User: The target is an antibiotic biosynthesis monooxygenase from Rhizobiaceae.

Target sequence: MPHSSALPGNFHLADRPTVFRIDRFTCPRIHWPAFSEKLAFIDEELQQHPDCLLTRVAMTERDDLVYVVTLAEWISRDALLSAKREMAAAYADKGFDPQAFMAERGITGEFATFDTIGF

Starting binder: MKIGIWLEFFKDDEEEPDLELLIPVEAEKKEEVARKIVEEVKRYRPGYKRARIRYFWFEEEGGKKVFKSKEEEVEL

Here is the predicted structure of the unmutated complex.
Amino acid sequence: MPHSSALPGNFHLADRPTVFRIDRFTCPRIHWPAFSEKLAFIDEELQQHPDCLLTRVAMTERDDLVYVVTLAEWISRDALLSAKREMAAAYADKGFDPQAFMAERGITGEFATFDTIGF
Amino acid sequence: MKIGIWLEFFKDDEEEPDLELLIPVEAEKKEEVARKIVEEVKRYRPGYKRARIRYFWFEEEGGKKVFKSKEEEVEL
Repeated sequence: MPHSSALPGNFHLADRPTVFRIDRFTCPRIHWPAFSEKLAFIDEELQQHPDCLLTRVAMTERDDLVYVVTLAEWISRDALLSAKREMAAAYADKGFDPQAFMAERGITGEFATFDTIGF
Repeated sequence: MKIGIWLEFFKDDEEEPDLELLIPVEAEKKEEVARKIVEEVKRYRPGYKRARIRYFWFEEEGGKKVFKSKEEEVEL
């Protein structure tokens, strides 16, 4: 499927661009140990995933909050979507609800996908 | 009991959201906060055509916490 952009500017989308999934969280400090264990597990899974080209987790602390950014580059949007379905199925099989886990602990998040562009 | 709202924003006919947000809110304000966020996204992030909102909370039933949720969709 061809990509096109109506946005003005000096950039382009490749015919089959990679994508970045970028998540931004805030986590109460008291819940960081439990949250970081979940992040570490996911990061290890992504490091082993053949369609995940890059994974990074970064953090900083401010007052009683931990700010976290996770970043993963995928070979395509379809690959990312497939991985999301696989992970959701694995979570359901284990009885784990990540939305509830985070909501119960006051963790906030913004989760978005970005097309890789050239110049 | 306070818990959060999960918002998902979609481009056209896609079944997967392009943007997801998890915001903690007071239960009595959850619809008001969701509405304000949807209006801000509509105003400042054009290109989204619909939103799905999932509300979470816990209730006590028989002395135990019971997880509750509900969903709604909004055209943008």

The interfaces are generated by a model, and every effect on binding is predicted by scoring them rather than measured.

How does the binder fare with I3→Y + E16→A?

Reply: This mutant ranks about level with the start, which remains the working design. Binder I3, on the first strand, only grazes target A103, and tyrosine there makes no lasting contact. Binder E16, in a loop, rests against target L81 and forms a salt bridge with K84. Alanine gives up the bridge and hardly reaches L81. Those contacts may be dispensable, although the paired substitutions could mask each other.

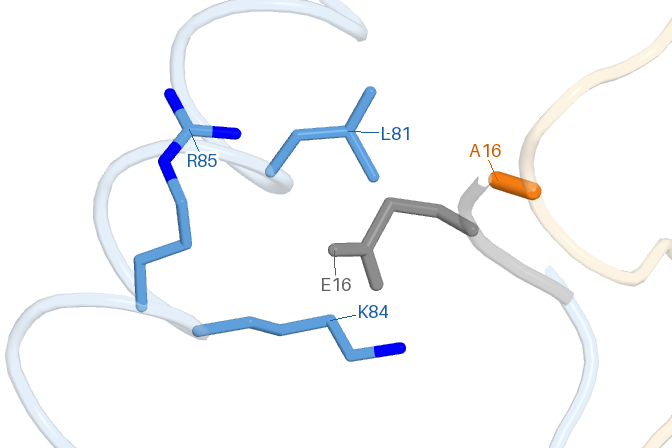
Binder E16→A is shown near target L81, K84 and R85, with the old side chain gray, the new one orange and target residues blue. In every panel, a dashed line is a polar contact in that particular model; the description keeps to bonds found in a majority of the models.

User: What does L22→Y do?

Reply: Predicted binding is far weaker, so leucine stays. Binder L22, on the second strand, packs against target M102 and A103 while its backbone hydrogen-bonds to that of G109. With tyrosine, the binder cannot be placed reliably, so there are no new contacts to interpret. A plausible inference is that the large ring and its hydroxyl do not fit where the two backbones must lie close.

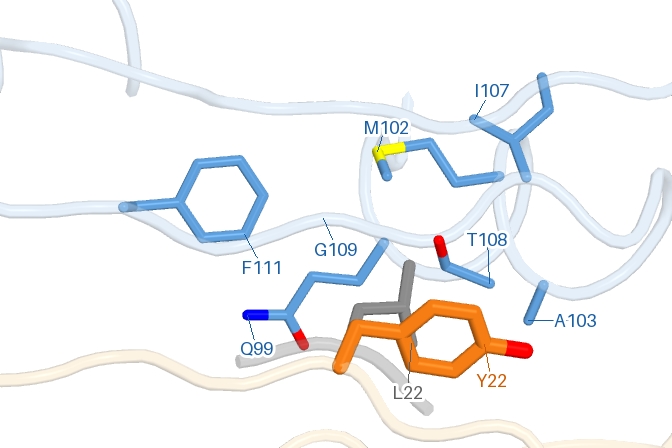
Binder L22→Y is shown among target residues including M102, A103, G109 and F111.

User: And E16→K?

Reply: It ranks lower and is dropped. The binder's glutamate lies against target L81 and pairs with K84, whereas the lysine mutant has no dependable bound arrangement. A positive charge here may be repelled by target K84 and nearby R85. That would fit the mutant containing neutral alanine, which loses the bridge without an evident cost.

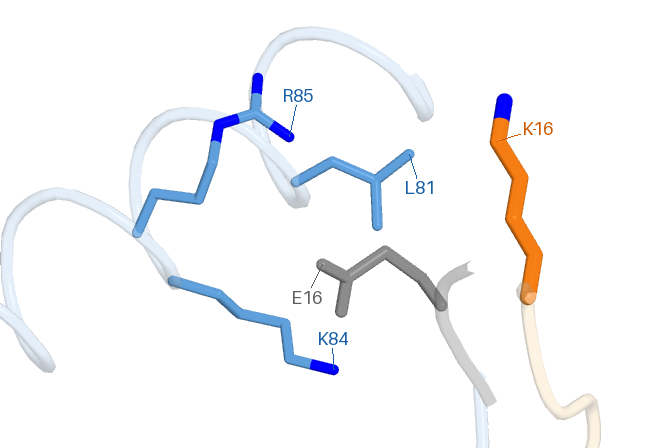
Binder E16→K appears beside target L81, K84 and R85.

User: What happens with R54→F?

Reply: The mutant is inferior by the score, and arginine is retained. Binder R54, on the third strand, donates a hydrogen bond to target Q99. A phenylalanine side chain cannot do that, and it probably suits the polar surroundings of target D97 and Q99 poorly. The mutant's placement is too uncertain to confirm this explanation.

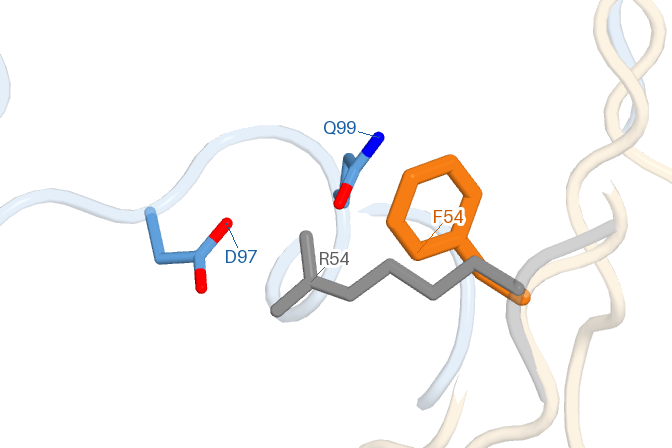
Binder R54→F is drawn with target D97 and Q99.

User: How about F56→M?

Reply: Predicted binding is stronger, and this mutant becomes the working design. Binder F56, also on the third strand, leans on target Q99. Methionine keeps that contact and adds A103, about one turn along the same target helix. Its flexible, nonpolar chain may follow the helix surface more closely than a rigid ring can.

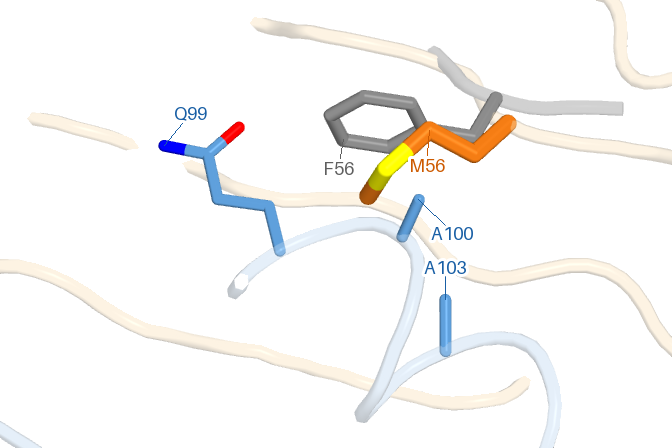
Binder F56→M is shown with target Q99, A100 and A103.

User: What is the effect of L22→V?

Reply: It ranks lower than the working design, which keeps L22. In that design, the leucine touches target M102, I107 and T108. Valine preserves the backbone bond to target G109 and the contacts with M102 and T108, but trades I107 for F111. Elsewhere, binder K65 and F67 gain contacts with target E104 and Q99 respectively, while binder R54 loses a salt bridge to target D97. Since both a larger and a smaller residue do worse, leucine's size and shape seem well matched to this spot.

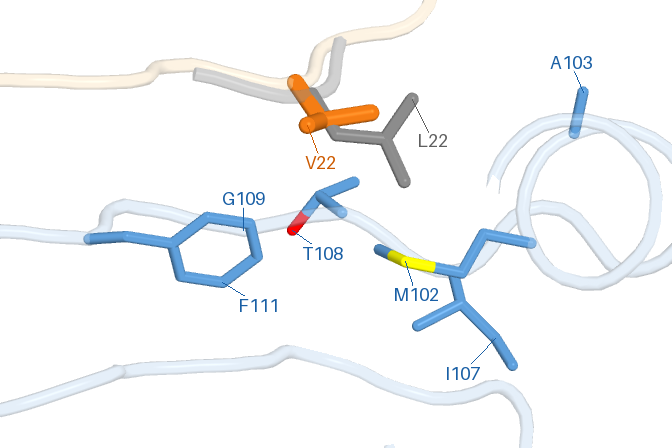
Binder L22→V appears among target residues including M102, I107, T108 and F111.

User: Where does P24→L come out?

Reply: It is superior by the score and joins M56 in the working design. Binder P24, on the second strand, contacts target T108. Leucine holds that contact and also reaches G106 in the adjoining target loop. The longer nonpolar side chain probably covers more of the surface left open by glycine, though removing proline's backbone constraint could also contribute.

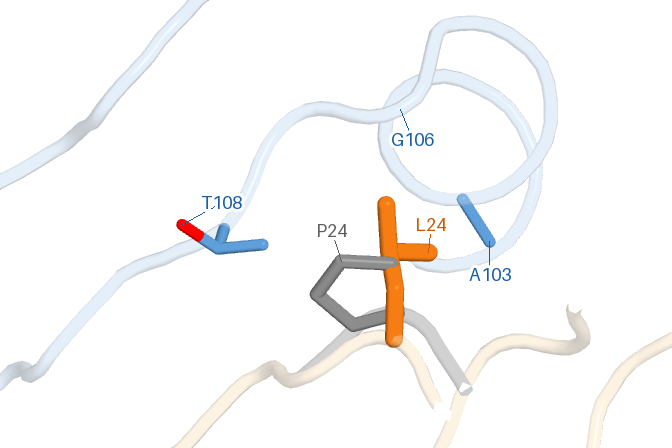
Binder P24→L is drawn with target A103, G106 and T108.

User: What about K65→R?

Reply: Predicted binding is essentially unchanged, so K65 stays. This binder lysine, on the fourth strand, only brushes target E104, whereas arginine forms a salt bridge with it. The backbone of binder P17 also gains a hydrogen bond to target K84. The added polar contacts bring no clear benefit, perhaps because they replace similarly favorable interactions with water.

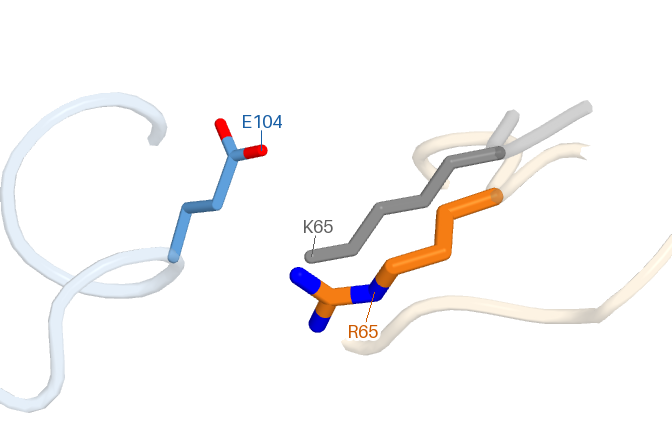
Binder K65→R is shown beside target E104.

User: How does R45→K compare?

Reply: The two designs rank about the same, and the substitution is not kept. Binder position 45 lies in a loop, where neither residue engages the target consistently. Elsewhere, binder E16 loses its bridge to target K84 and settles against R85, while the backbone of binder P17 bonds to target K84. These shifts appear either minor or mutually offsetting.

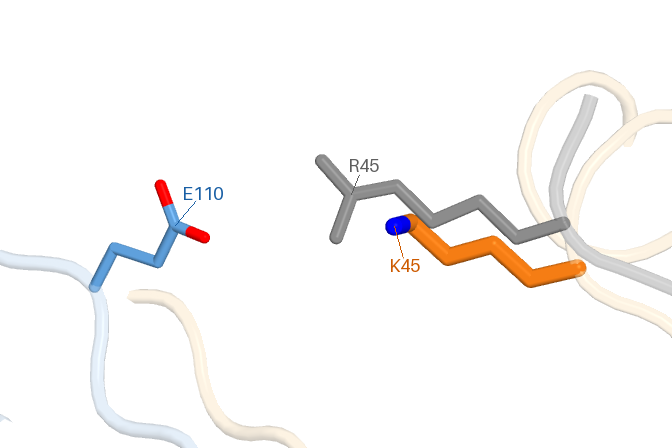
Binder R45→K appears with target E110.

User: What follows from L19→T?

Reply: By the score it is about equal, leaving the working design as it is. Binder L19, on the second strand, lies against target E110. The smaller, more polar threonine only skims target F111 and A112, and binder L22 loses touch with target I107. The packing at position 19 therefore seems to add little, and losing I107 may not by itself explain the L22→V result.

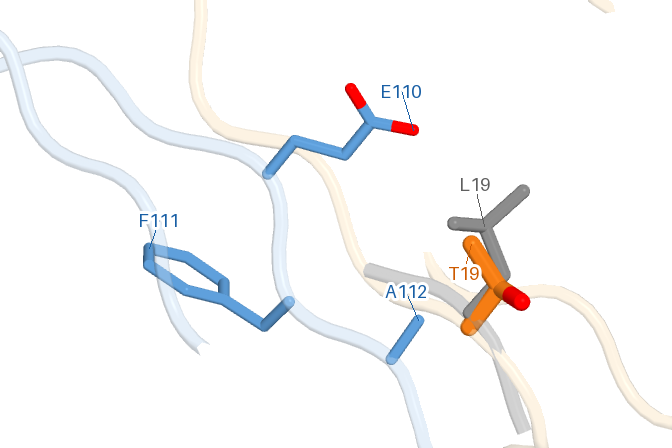
Binder L19→T is drawn with target E110, F111 and A112.

User: And L21→V?

Reply: The ranking hardly moves, and L21 is retained. This binder leucine also rests on target E110, from the same face of the strand as L19. The shorter valine makes only glancing contact with target G109 and E110. Binder E16 meanwhile exchanges its salt bridge for packing against target K84 and R85, and the backbone of binder P17 bonds to target K84. Again, close packing against E110 looks optional.

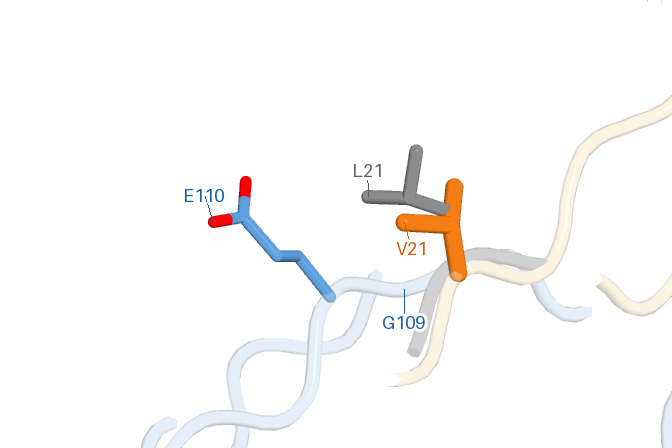
Binder L21→V is shown next to target G109 and E110.

User: What does R45→Y give?

Reply: Predicted binding stays about where it is, so this substitution is left out. Like arginine and lysine, tyrosine in this binder loop finds no persistent partner on the target. That probably explains why exchanging a charge for an aromatic ring matters so little.

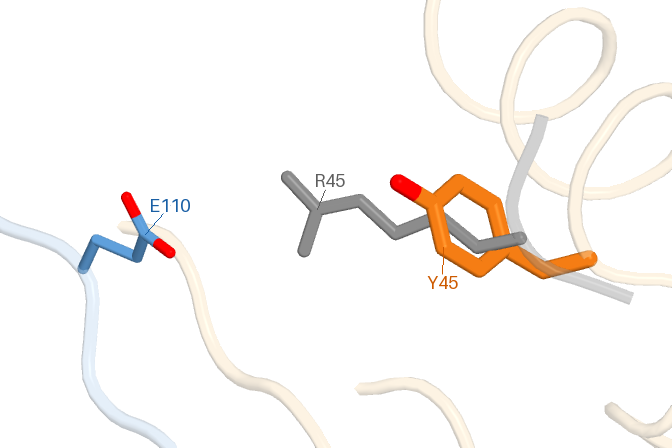
Binder R45→Y is drawn with target E110.

User: How does E20→W + I23→L fare?

Reply: It is far inferior by the score, and neither substitution is kept. Binder E20, on the second strand, forms salt bridges with target R21 and K84, packs against F111 and shares a backbone hydrogen bond with it. Tryptophan keeps both F111 interactions and touches target F25, G109 and E110, but loses the bridges. Binder W6 also loses its contact with target F111. At binder position 23, either residue scarcely meets target T108. The lost charge pairing is the likelier cause, though this mutant does not separate the substitutions.

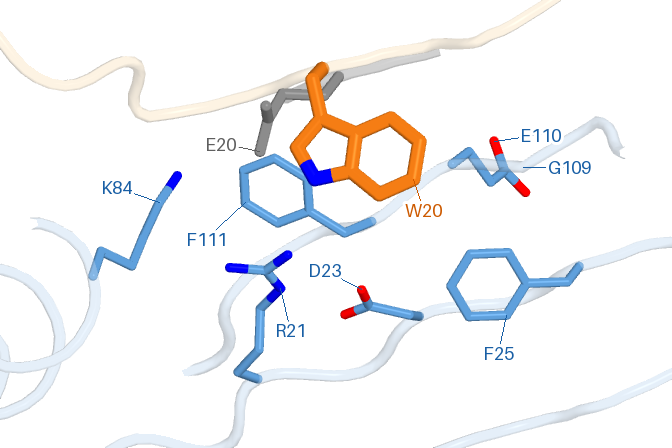
Binder E20→W appears among target residues including R21, F25, K84 and F111.

User: What happens with F9→Y?

Reply: It ranks higher, so Y9 enters the working design alongside M56 and L24. Binder position 9 is on the first strand, and neither ring makes sustained contact with the target. The substitution adds a hydroxyl group, but the interface contacts do not explain the gain.

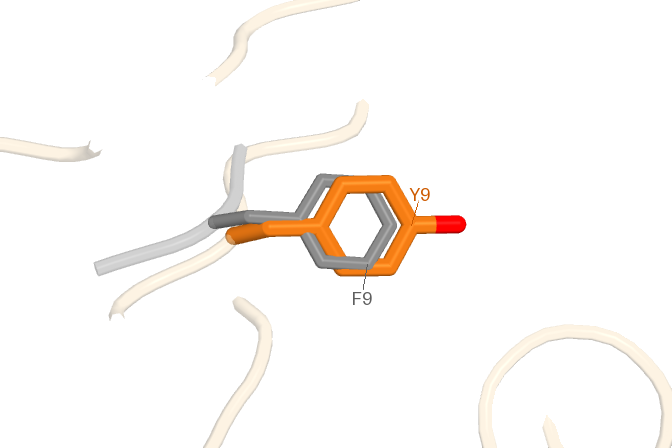
Binder F9→Y is shown with no target residue close enough to draw.

User: What about E20→W + L24→F?

Reply: Predicted binding is much weaker, and the working design keeps E20 and L24. Tryptophan again forfeits the bridges to target R21 and K84, while retaining the backbone bond to F111 and touching F25, M102, G109, E110 and F111. Phenylalanine at binder position 24 adds target A103 and I107 to leucine's contacts with G106 and T108, and binder D18 gains a bridge to target R77. However, binder W6, L19 and L22 lose their respective contacts with target F111, E110 and T108. Both mutants containing W20 fall sharply, which suggests that extra packing cannot replace the glutamate's charge pairing, although E20→W is never tested alone.

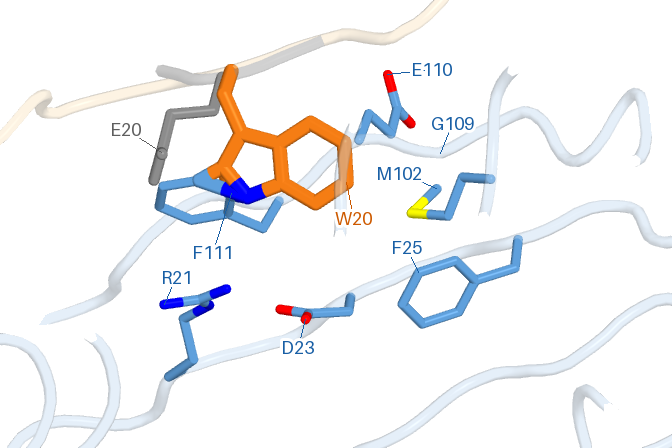
Binder E20→W is drawn among target residues including R21, F25, M102 and F111.

User: And D12→P + Y44→R?

Reply: This mutant is superior by the score, and both substitutions pass into the working design. They sit in binder loops and have no stable target contact before or after. Binder E16 loses its bridge to target K84, so the contacts offer no explanation for the improvement. Proline might stiffen its loop and arginine makes the surface more positive, but neither can be credited separately.

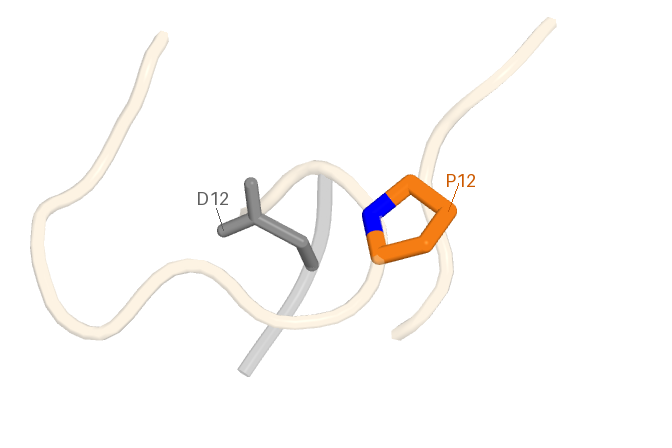
Binder D12→P is shown with no target residue near enough to include.

User: Which design is best overall?

Reply: It is the one carrying F9→Y + D12→P + P24→L + Y44→R + F56→M. It ranks far higher than the start, and its interface is predicted with confidence.

Final binder: MKIGIWLEYFKPDEEEPDLELLILVEAEKKEEVARKIVEEVKRRRPGYKRARIRYMWFEEEGGKKVFKSKEEEVEL

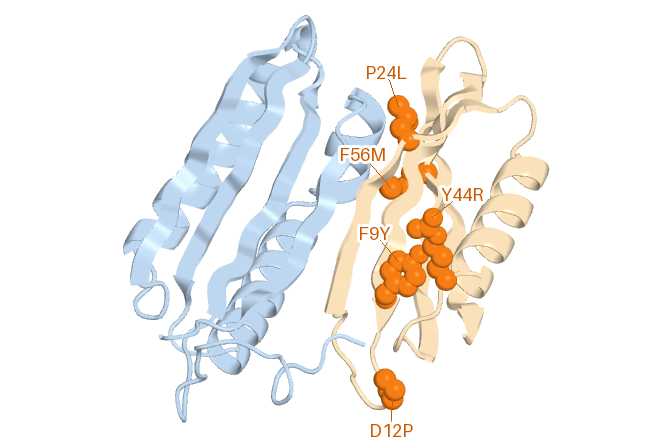
The whole final complex is shown with the target pale blue, the binder pale orange and the side chains that differ from the start as orange spheres.

User: What does this target want from a binder?

Reply: The predictions favor a binder strand paired with the target's strand, through backbone hydrogen bonds from binder E20 to target F111 and from binder L22 to target G109. Position 20 appears to need an acidic side chain for target R21 and K84. Position 22 does best with leucine, against target M102, I107 and T108, and leucine at 24 extends the packing to target G106.

Along the target helix, the predictions favor flexible, nonpolar methionine at binder position 56, against target Q99 and A103, and arginine at 54, which bonds to target Q99 and nearby D97. Binder W6 touches target Q99 and F111, while binder F58 and F67 meet target E104 and A100 respectively, though none of these aromatics is varied. Binder positions 19, 21, 45 and 65 tolerate the substitutions tried. Binder Y9 and the combination of P12 and R44 are favored without evident target contact.

The predictions argue against tyrosine or valine at binder position 22, phenylalanine at 54 and, probably, tryptophan at 20. They also disfavor a positive charge at 16, where the final design's glutamate pairs with target R85.